The target is ribonuclease N1, a bacterial RNA-cleaving enzyme. The site in question is made mostly of loops and is rich in positively charged side chains.

Target sequence: MARMAAIALLTVSAIGGPAHGYTRPYTPPESSTSTNREQASPTSVIPLSSLPVQAQDVHRRVLSGGPFRYRKDGDVFGNRERLLPRQTRGYYREYTVATPGERSRGARRLVCGGLLVKSPETCFYTADHYQSFQKIDPRR

The starting design is a 67-residue minibinder: GPKAKPKGKPKPSDLRDIYSAESLRTADPAKLFAELLSDGYERPSEDEEDEVYRELYRLNRAARAAA

A model of the two together, with the target as the first chain:
Amino acid sequence: MARMAAIALLTVSAIGGPAHGYTRPYTPPESSTSTNREQASPTSVIPLSSLPVQAQDVHRRVLSGGPFRYRKDGDVFGNRERLLPRQTRGYYREYTVATPGERSRGARRLVCGGLLVKSPETCFYTADHYQSFQKIDPRR
Amino acid sequence: GPKAKPKGKPKPSDLRDIYSAESLRTADPAKLFAELLSDGYERPSEDEEDEVYRELYRLNRAARAAA
């Protein structure tokens, strides 16, 4: 007959914390401290394989150095609105992602950054002409 | 809303004359751009196209923030 259900109610909410936060008996905590200095990415991460096939194709073309279809493909992207992580000028380059049936270049872009153009450190996808970005995970 | 007569290349400065405030707020900006081309506007250069897209999204964002 070991029923412990009622005991949770007897714990007065005295757990509102210790008497305020500064005294502690000796307990050496495990010192595995995770630092959260990594950016809380303002953008979600999306697998490369889940993007439109046209975005996957442009990603492959970036890694091979082209060919590209549009004059602006490979141009420096300024990151003027600071939606992407801050980097030196020239770090980011933009590429057009075709939208099937679209008569214009459309609103889909890939933006890749790194010191080596054909080996980008990171790539981002936008479907709304640079208004928001998803970070691409090329391993998935 | 105002019914602009299609002519020439689409310009960012004309978008408020072409589209109603509600359309700018609620419609997909990429669809609005496609309608310009179907409505007989001349096809812009890549740079001009980007400026029109940028303004459509800016107006959409501004209208949503004001609502």

All the structures and binding outcomes here come from computation, and none has been measured. Each design makes one substitution in the parent sequence, meaning the best design so far, and only an improvement is carried forward.

Changing binder aspartate 47 to glutamate, in helix 4, seemingly lowers predicted affinity. Asp47 forms salt bridges with target Arg71 and Lys72, whereas the variant cannot be placed reliably on the target. The charge is unchanged, so the extra methylene may put the carboxylate in an awkward spot.

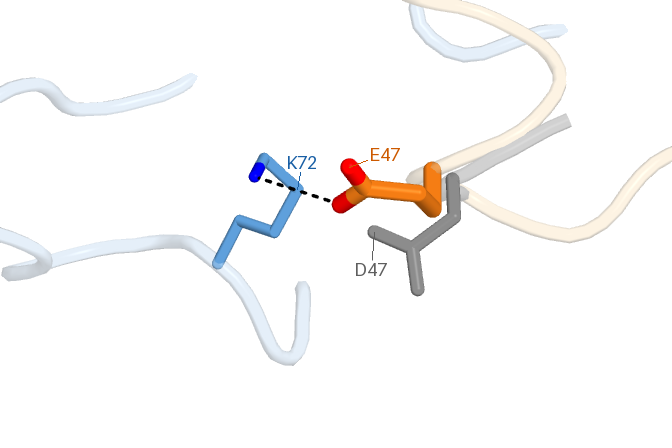
Aspartate 47 to glutamate near target Lys72, with the old side chain gray, the new one orange and the target blue. The close-ups each come from a single predicted structure, whose polar contacts are dashed; a bond that most other predictions lack is treated as absent in the text.

There is reason to expect that phenylalanine 33 to aspartate, in helix 3, weakens binding. The ring rests against target Ser104, and without it no convincing complex emerges. A short, charged side chain is probably a poor stand-in for that broad nonpolar surface.

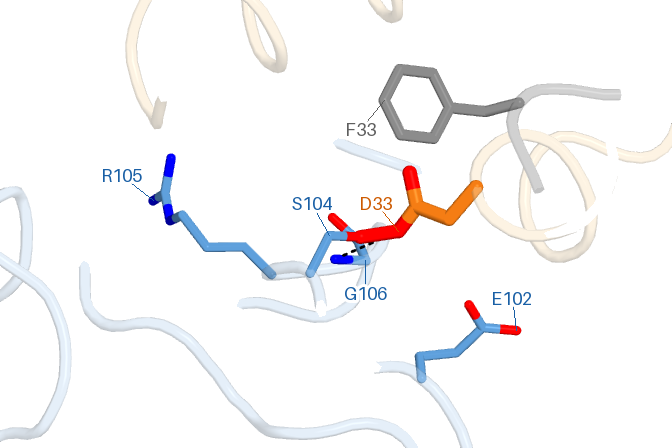
Phenylalanine 33 to aspartate, with target Glu102, Ser104, Arg105 and Gly106.

For arginine 61 to leucine, in helix 4, computed binding is on par with the parent sequence. Arg61 hydrogen-bonds to target Gln131, while leucine makes no lasting contact. That bond apparently adds little, as is common where water can take its place.

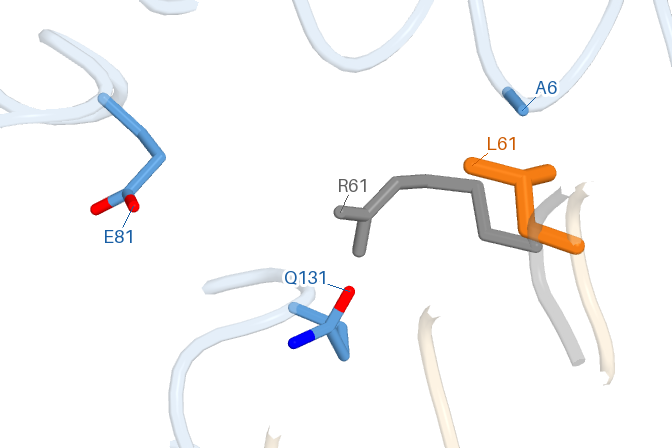
Arginine 61 to leucine, with target Ala6, Glu81 and Gln131.

Aspartate 47 to tryptophan appears to leave modelled affinity about the same. The salt bridges to target Arg71 and Lys72 give way to packing against those same residues. An indole can lie along arginine and lysine side chains, which may compensate for the lost charge pairing.

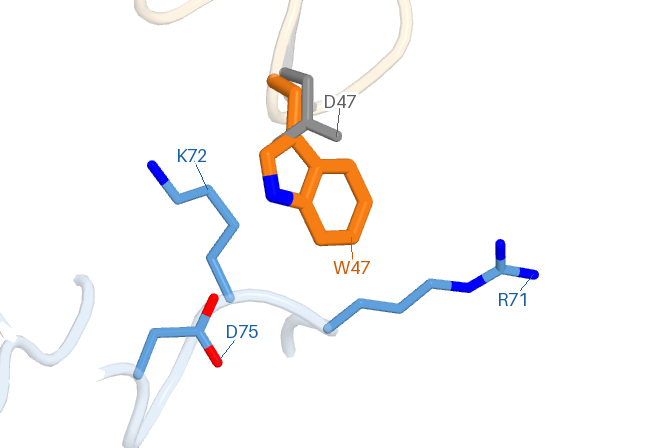
Aspartate 47 to tryptophan, with target Arg71, Lys72 and Asp75.

Alanine 34 to arginine, in helix 3, is expected to make binding neither stronger nor weaker. Alanine only grazes target Glu102, while arginine lies against it and forms a salt bridge. The cost of desolvating and ordering a flexible side chain may cancel the gain, and the parent sequence keeps Ala34.

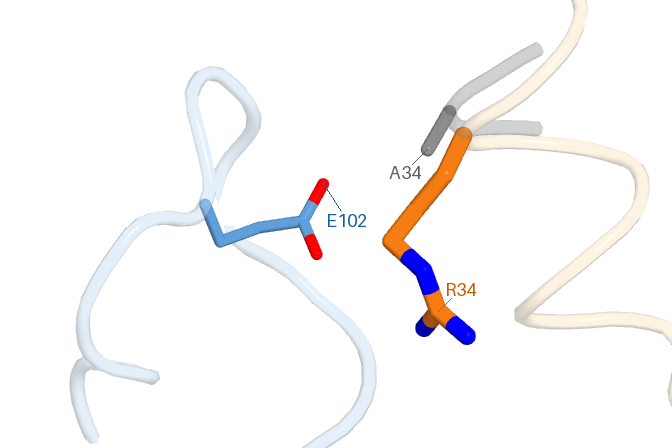
Alanine 34 to arginine, beside target Glu102.

With tyrosine 57 to arginine, in helix 4, predicted binding is weaker than in the parent sequence. Tyr57 nestles against target Ala107, Asp128, His129 and Gln131, but the arginine design has no dependable binding mode. Arginine presumably cannot reproduce the fit of the ring, even with an acidic residue nearby.

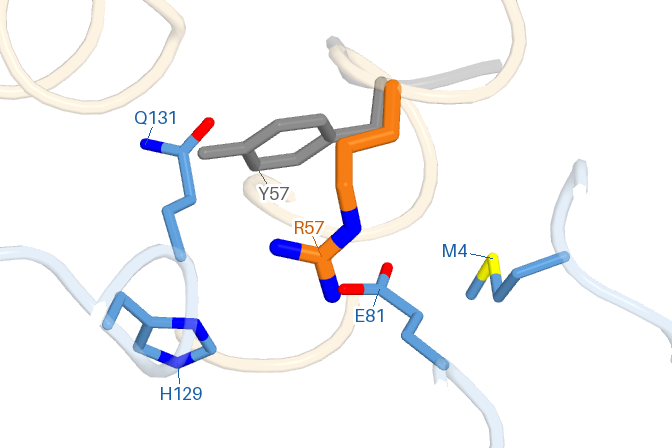
Tyrosine 57 to arginine, with target Met4, Glu81, His129 and Gln131.

Serine 38 to alanine, in helix 3, seems to leave computed affinity where it is. Either side chain merely brushes target Arg103, so the hydroxyl probably has little to do at this edge of the interface.

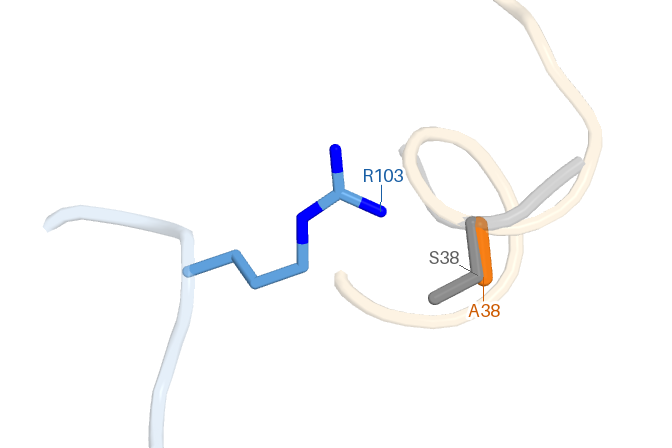
Serine 38 to alanine, beside target Arg103.

One can expect glutamate 49 to tyrosine, in helix 4, to weaken binding. Glu49 sits against target Ser104 and Arg105 and hydrogen-bonds to the Arg105 backbone. With tyrosine, the binder's placement becomes uncertain. A carboxylate is a good acceptor for backbone NH groups, and a bulky phenol likely cannot meet this loop in the same way.

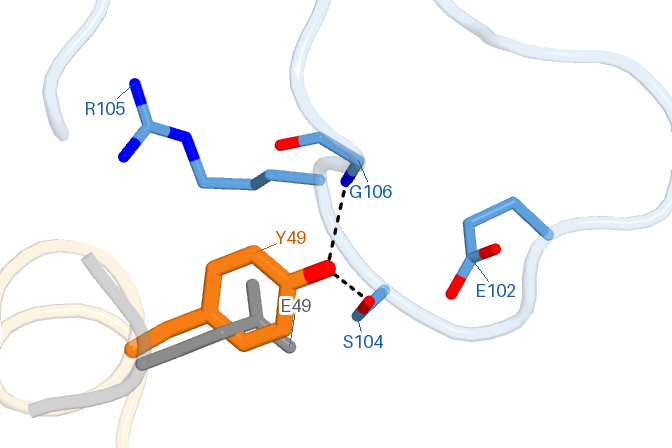
Glutamate 49 to tyrosine, with target Glu102, Ser104, Arg105 and Gly106.

For glutamate 46 to tyrosine, also in helix 4, modelled binding falls below that of the parent sequence. Glu46 fits among target Tyr70, Arg71, Lys72 and Arg105, hydrogen-bonding to the backbone of Arg71 and Lys72. The variant does not dock convincingly, which suggests that a ring cannot replace an acid in this positively charged niche.

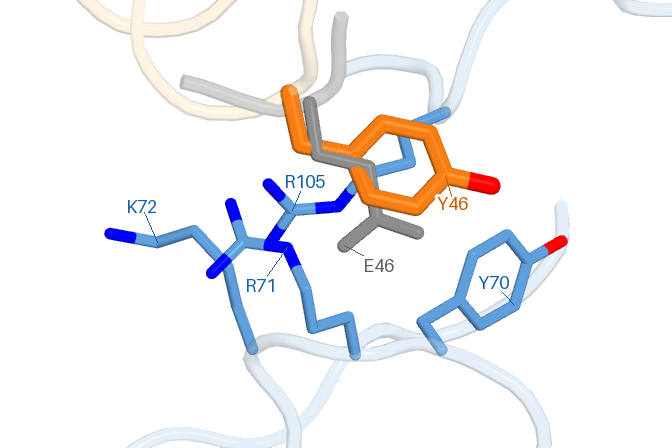
Glutamate 46 to tyrosine, with target Tyr70, Arg71, Lys72 and Arg105.

Tyrosine 57 to serine apparently reduces predicted affinity. The packing against target Ala107, Asp128, His129 and Gln131 is replaced by a poorly defined complex. Serine keeps a hydroxyl but is probably far too short to cover that patch.

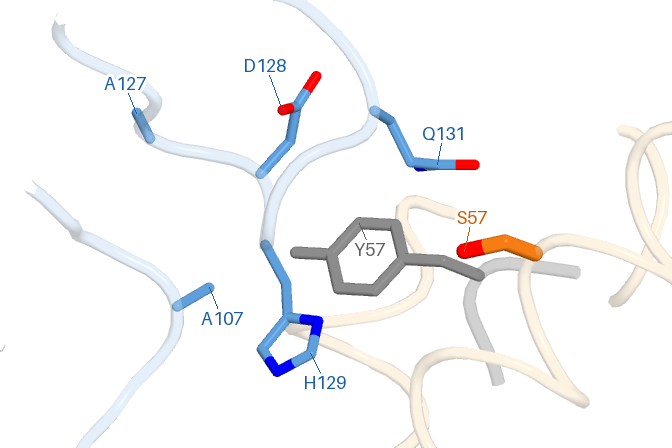
Tyrosine 57 to serine, with target Ala107, Ala127, Asp128, His129 and Gln131.

The expectation for aspartate 47 to proline is weaker binding. Proline cannot form the salt bridges to target Arg71 and Lys72, and no trustworthy arrangement is found. Since tryptophan is tolerated here, lost charge alone is an unlikely explanation. Proline lacks a backbone NH and may distort this part of helix 4, right beside binder Glu46.

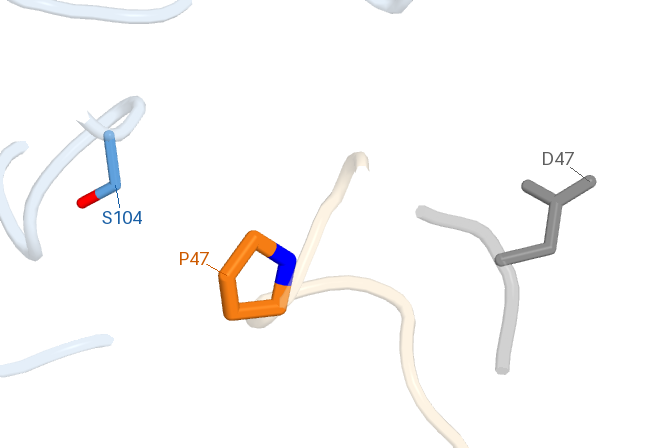
Aspartate 47 to proline, with target Ser104.

With tyrosine 57 to histidine, computed binding is weaker than in the parent sequence. Tyrosine's contacts around target Asp128 and His129 have no reliable counterpart, because the whole docking is in doubt. Taken with arginine and serine, this suggests that the patch prefers a ring larger and less polar than imidazole.

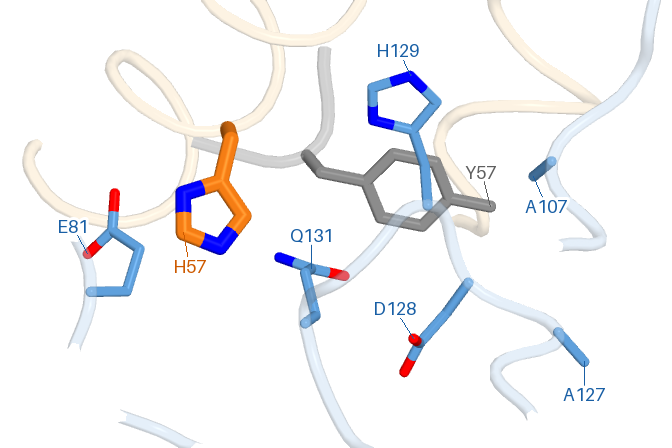
Tyrosine 57 to histidine, with target Ala107, Asp128, His129 and Gln131 among the residues drawn.

Aspartate 50 to glutamate, in helix 4, seemingly lowers modelled affinity. Asp50 forms salt bridges with target Lys72, Arg105 and Arg109 and hydrogen-bonds to His129, with the like charge of target Glu94 close by. The glutamate design finds no settled position. Such a network probably needs the carboxylate at just the reach that aspartate provides.

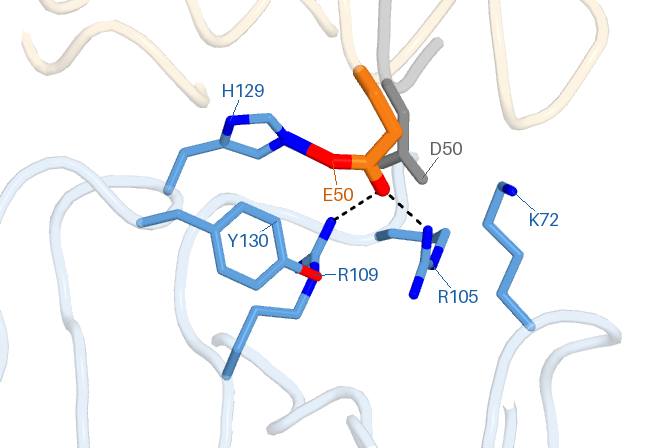
Aspartate 50 to glutamate, with target Lys72, Arg105, Arg109, His129 and Tyr130.

There are grounds to expect that glutamate 46 to lysine weakens binding. Lysine cannot accept the hydrogen bonds from the backbone of target Arg71 and Lys72, and the resulting complex is too uncertain to interpret. Bringing a positive charge into a basic cluster likely adds repulsion.

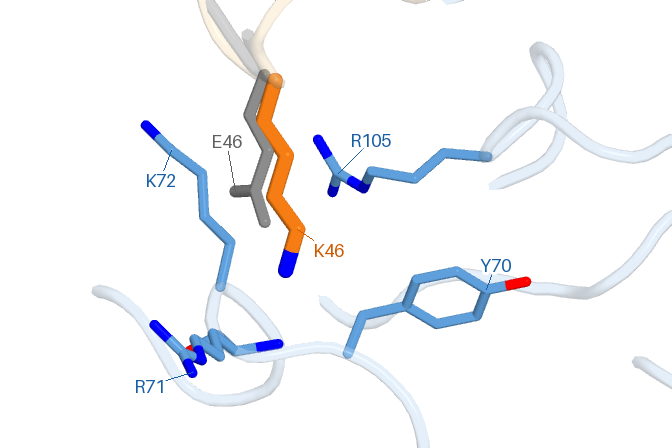
Glutamate 46 to lysine, with target Tyr70, Arg71, Lys72 and Arg105.

For tyrosine 53 to leucine, in helix 4, predicted binding is stronger than that of the parent sequence. Tyr53 hydrogen-bonds to target Ser104 and touches Gly106, Ala107 and His129, whereas leucine keeps only the His129 contact. Packing against target Lys72 also passes from binder Asp50 to Asp47. Fewer contacts do not readily explain a gain, though a smaller side chain may let the helix seat more comfortably. Leu53 joins the parent sequence.

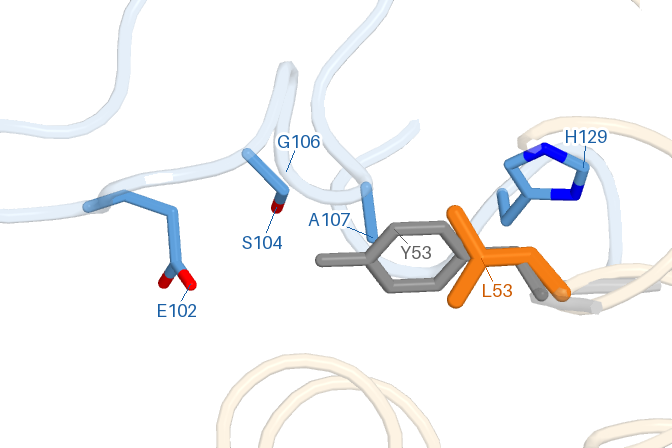
Tyrosine 53 to leucine, with target Glu102, Ser104, Gly106, Ala107 and His129.

Arginine 43 to methionine, in the loop before helix 4, appears to raise computed affinity by a large margin. Arginine hydrogen-bonds to the backbone of target Arg103, while methionine lies against both Arg103 and Ser104. Binder Glu49 gains hydrogen bonds to target Ser104 and the Gly106 backbone at the expense of a salt bridge with Arg105, and binder Leu37 loses its contact with Ser104. A neutral, flexible side chain plausibly suits this basic loop better than another positive charge does, and may help Glu49 settle against it. Met43 is carried forward with Leu53.

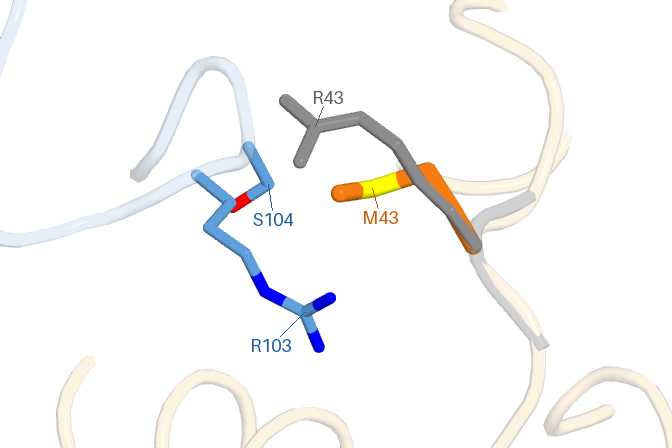
Arginine 43 to methionine, with target Arg103 and Ser104.

Arginine 64 to tyrosine, near the end of helix 4, is expected to weaken binding. Neither residue touches the target consistently, so direct contacts do not explain the drop. Farther away, binder Glu49 recovers its salt bridge with target Arg105 and loses its hydrogen bond to the Gly106 backbone, which may signal a small shift in fit.

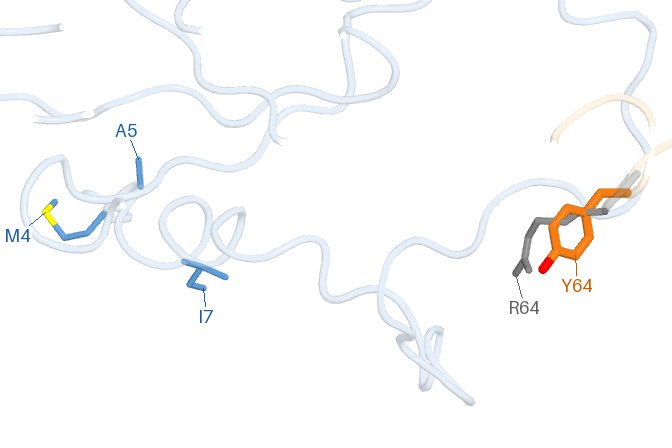
Arginine 64 to tyrosine, with target Met4, Ala5 and Ile7.

With glutamate 46 to glycine, modelled binding is far weaker than in the parent sequence. The snug fit and the hydrogen bonds to the backbone of target Arg71 and Lys72 disappear, leaving only glancing contact with Lys72 and Arg105. Binder Asp47 stops packing against Lys72, and binder Glu49 again trades its bond to target Gly106 for the Arg105 salt bridge. Removing the side chain probably takes away an anchor, and glycine may loosen the helix too.

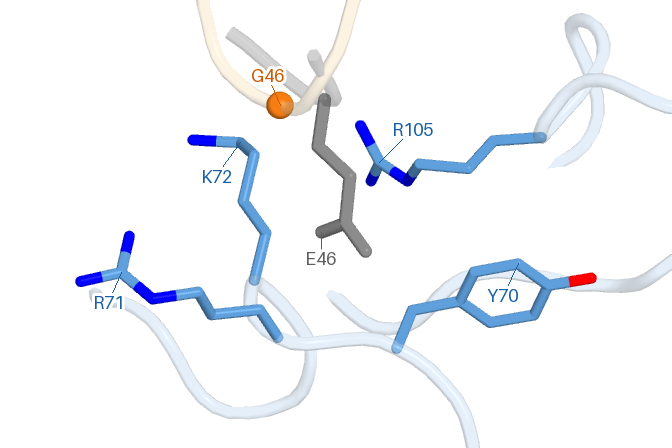
Glutamate 46 to glycine, with target Tyr70, Arg71, Lys72 and Arg105.

Aspartate 17 to lysine, in helix 1, seemingly raises predicted affinity. Position 17 has no persistent contact with the target before or after. Binder Glu46 does gain a salt bridge with target Arg105, but the contacts do not show how a distant charge reversal would bring that about. Lys17 is kept.

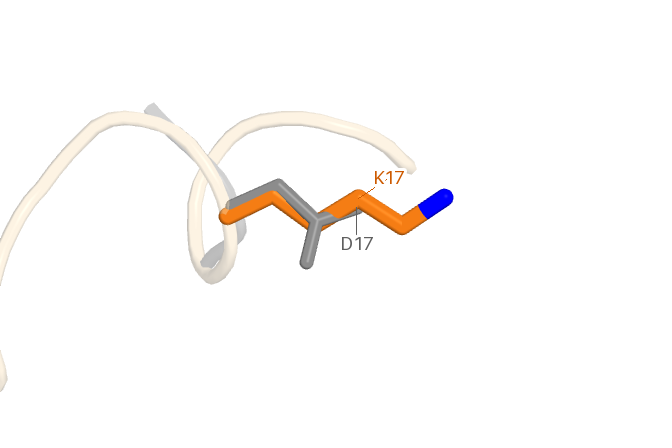
Aspartate 17 to lysine, with no target residue near enough to be drawn.

The best design overall combines tyrosine 53 to leucine, arginine 43 to methionine and aspartate 17 to lysine. It is predicted to bind far better than the starting design, and its interface is modelled with confidence.

Its sequence: GPKAKPKGKPKPSDLRKIYSAESLRTADPAKLFAELLSDGYEMPSEDEEDEVLRELYRLNRAARAAA

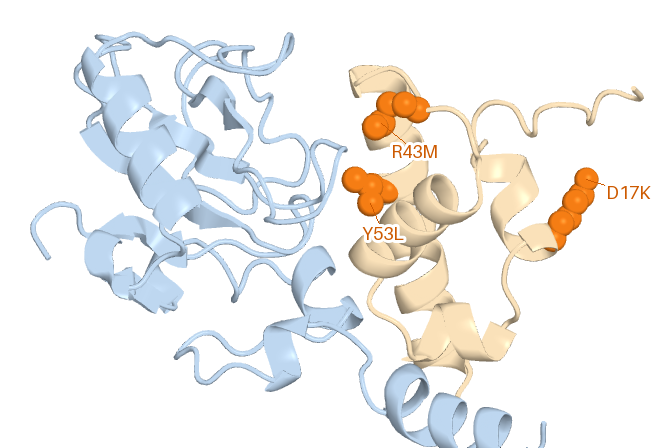
The whole final complex, with the target pale blue, the binder pale orange and the side chains that differ from the start as orange spheres.

What the predictions favor against this target is an acidic helix face with precisely placed carboxylates. Binder Glu46 engages the backbone of target Arg71 and Lys72, binder Glu49 engages the target loop from Ser104 to Gly106, and binder Asp50 meets target Lys72, Arg105, Arg109 and His129. Around those acids, the models prefer uncharged packing residues: Phe33 on target Ser104, Met43 on target Arg103 and Ser104, Leu53 on target His129, and the full ring of Tyr57 across target Ala107, Asp128, His129 and Gln131.

There is more freedom at binder position 47, which accepts aspartate or tryptophan, and at positions 34, 38 and 61, where the substitutions tried make little difference. Away from the interface, the predictions prefer lysine to aspartate at 17 and arginine to tyrosine at 64, for reasons that remain unclear. They argue against replacing the glutamates at 46 and 49, lengthening the aspartates at 47 and 50 to glutamate, putting proline at 47, keeping arginine at 43, or exchanging the rings at 33 and 57 for smaller polar or charged side chains.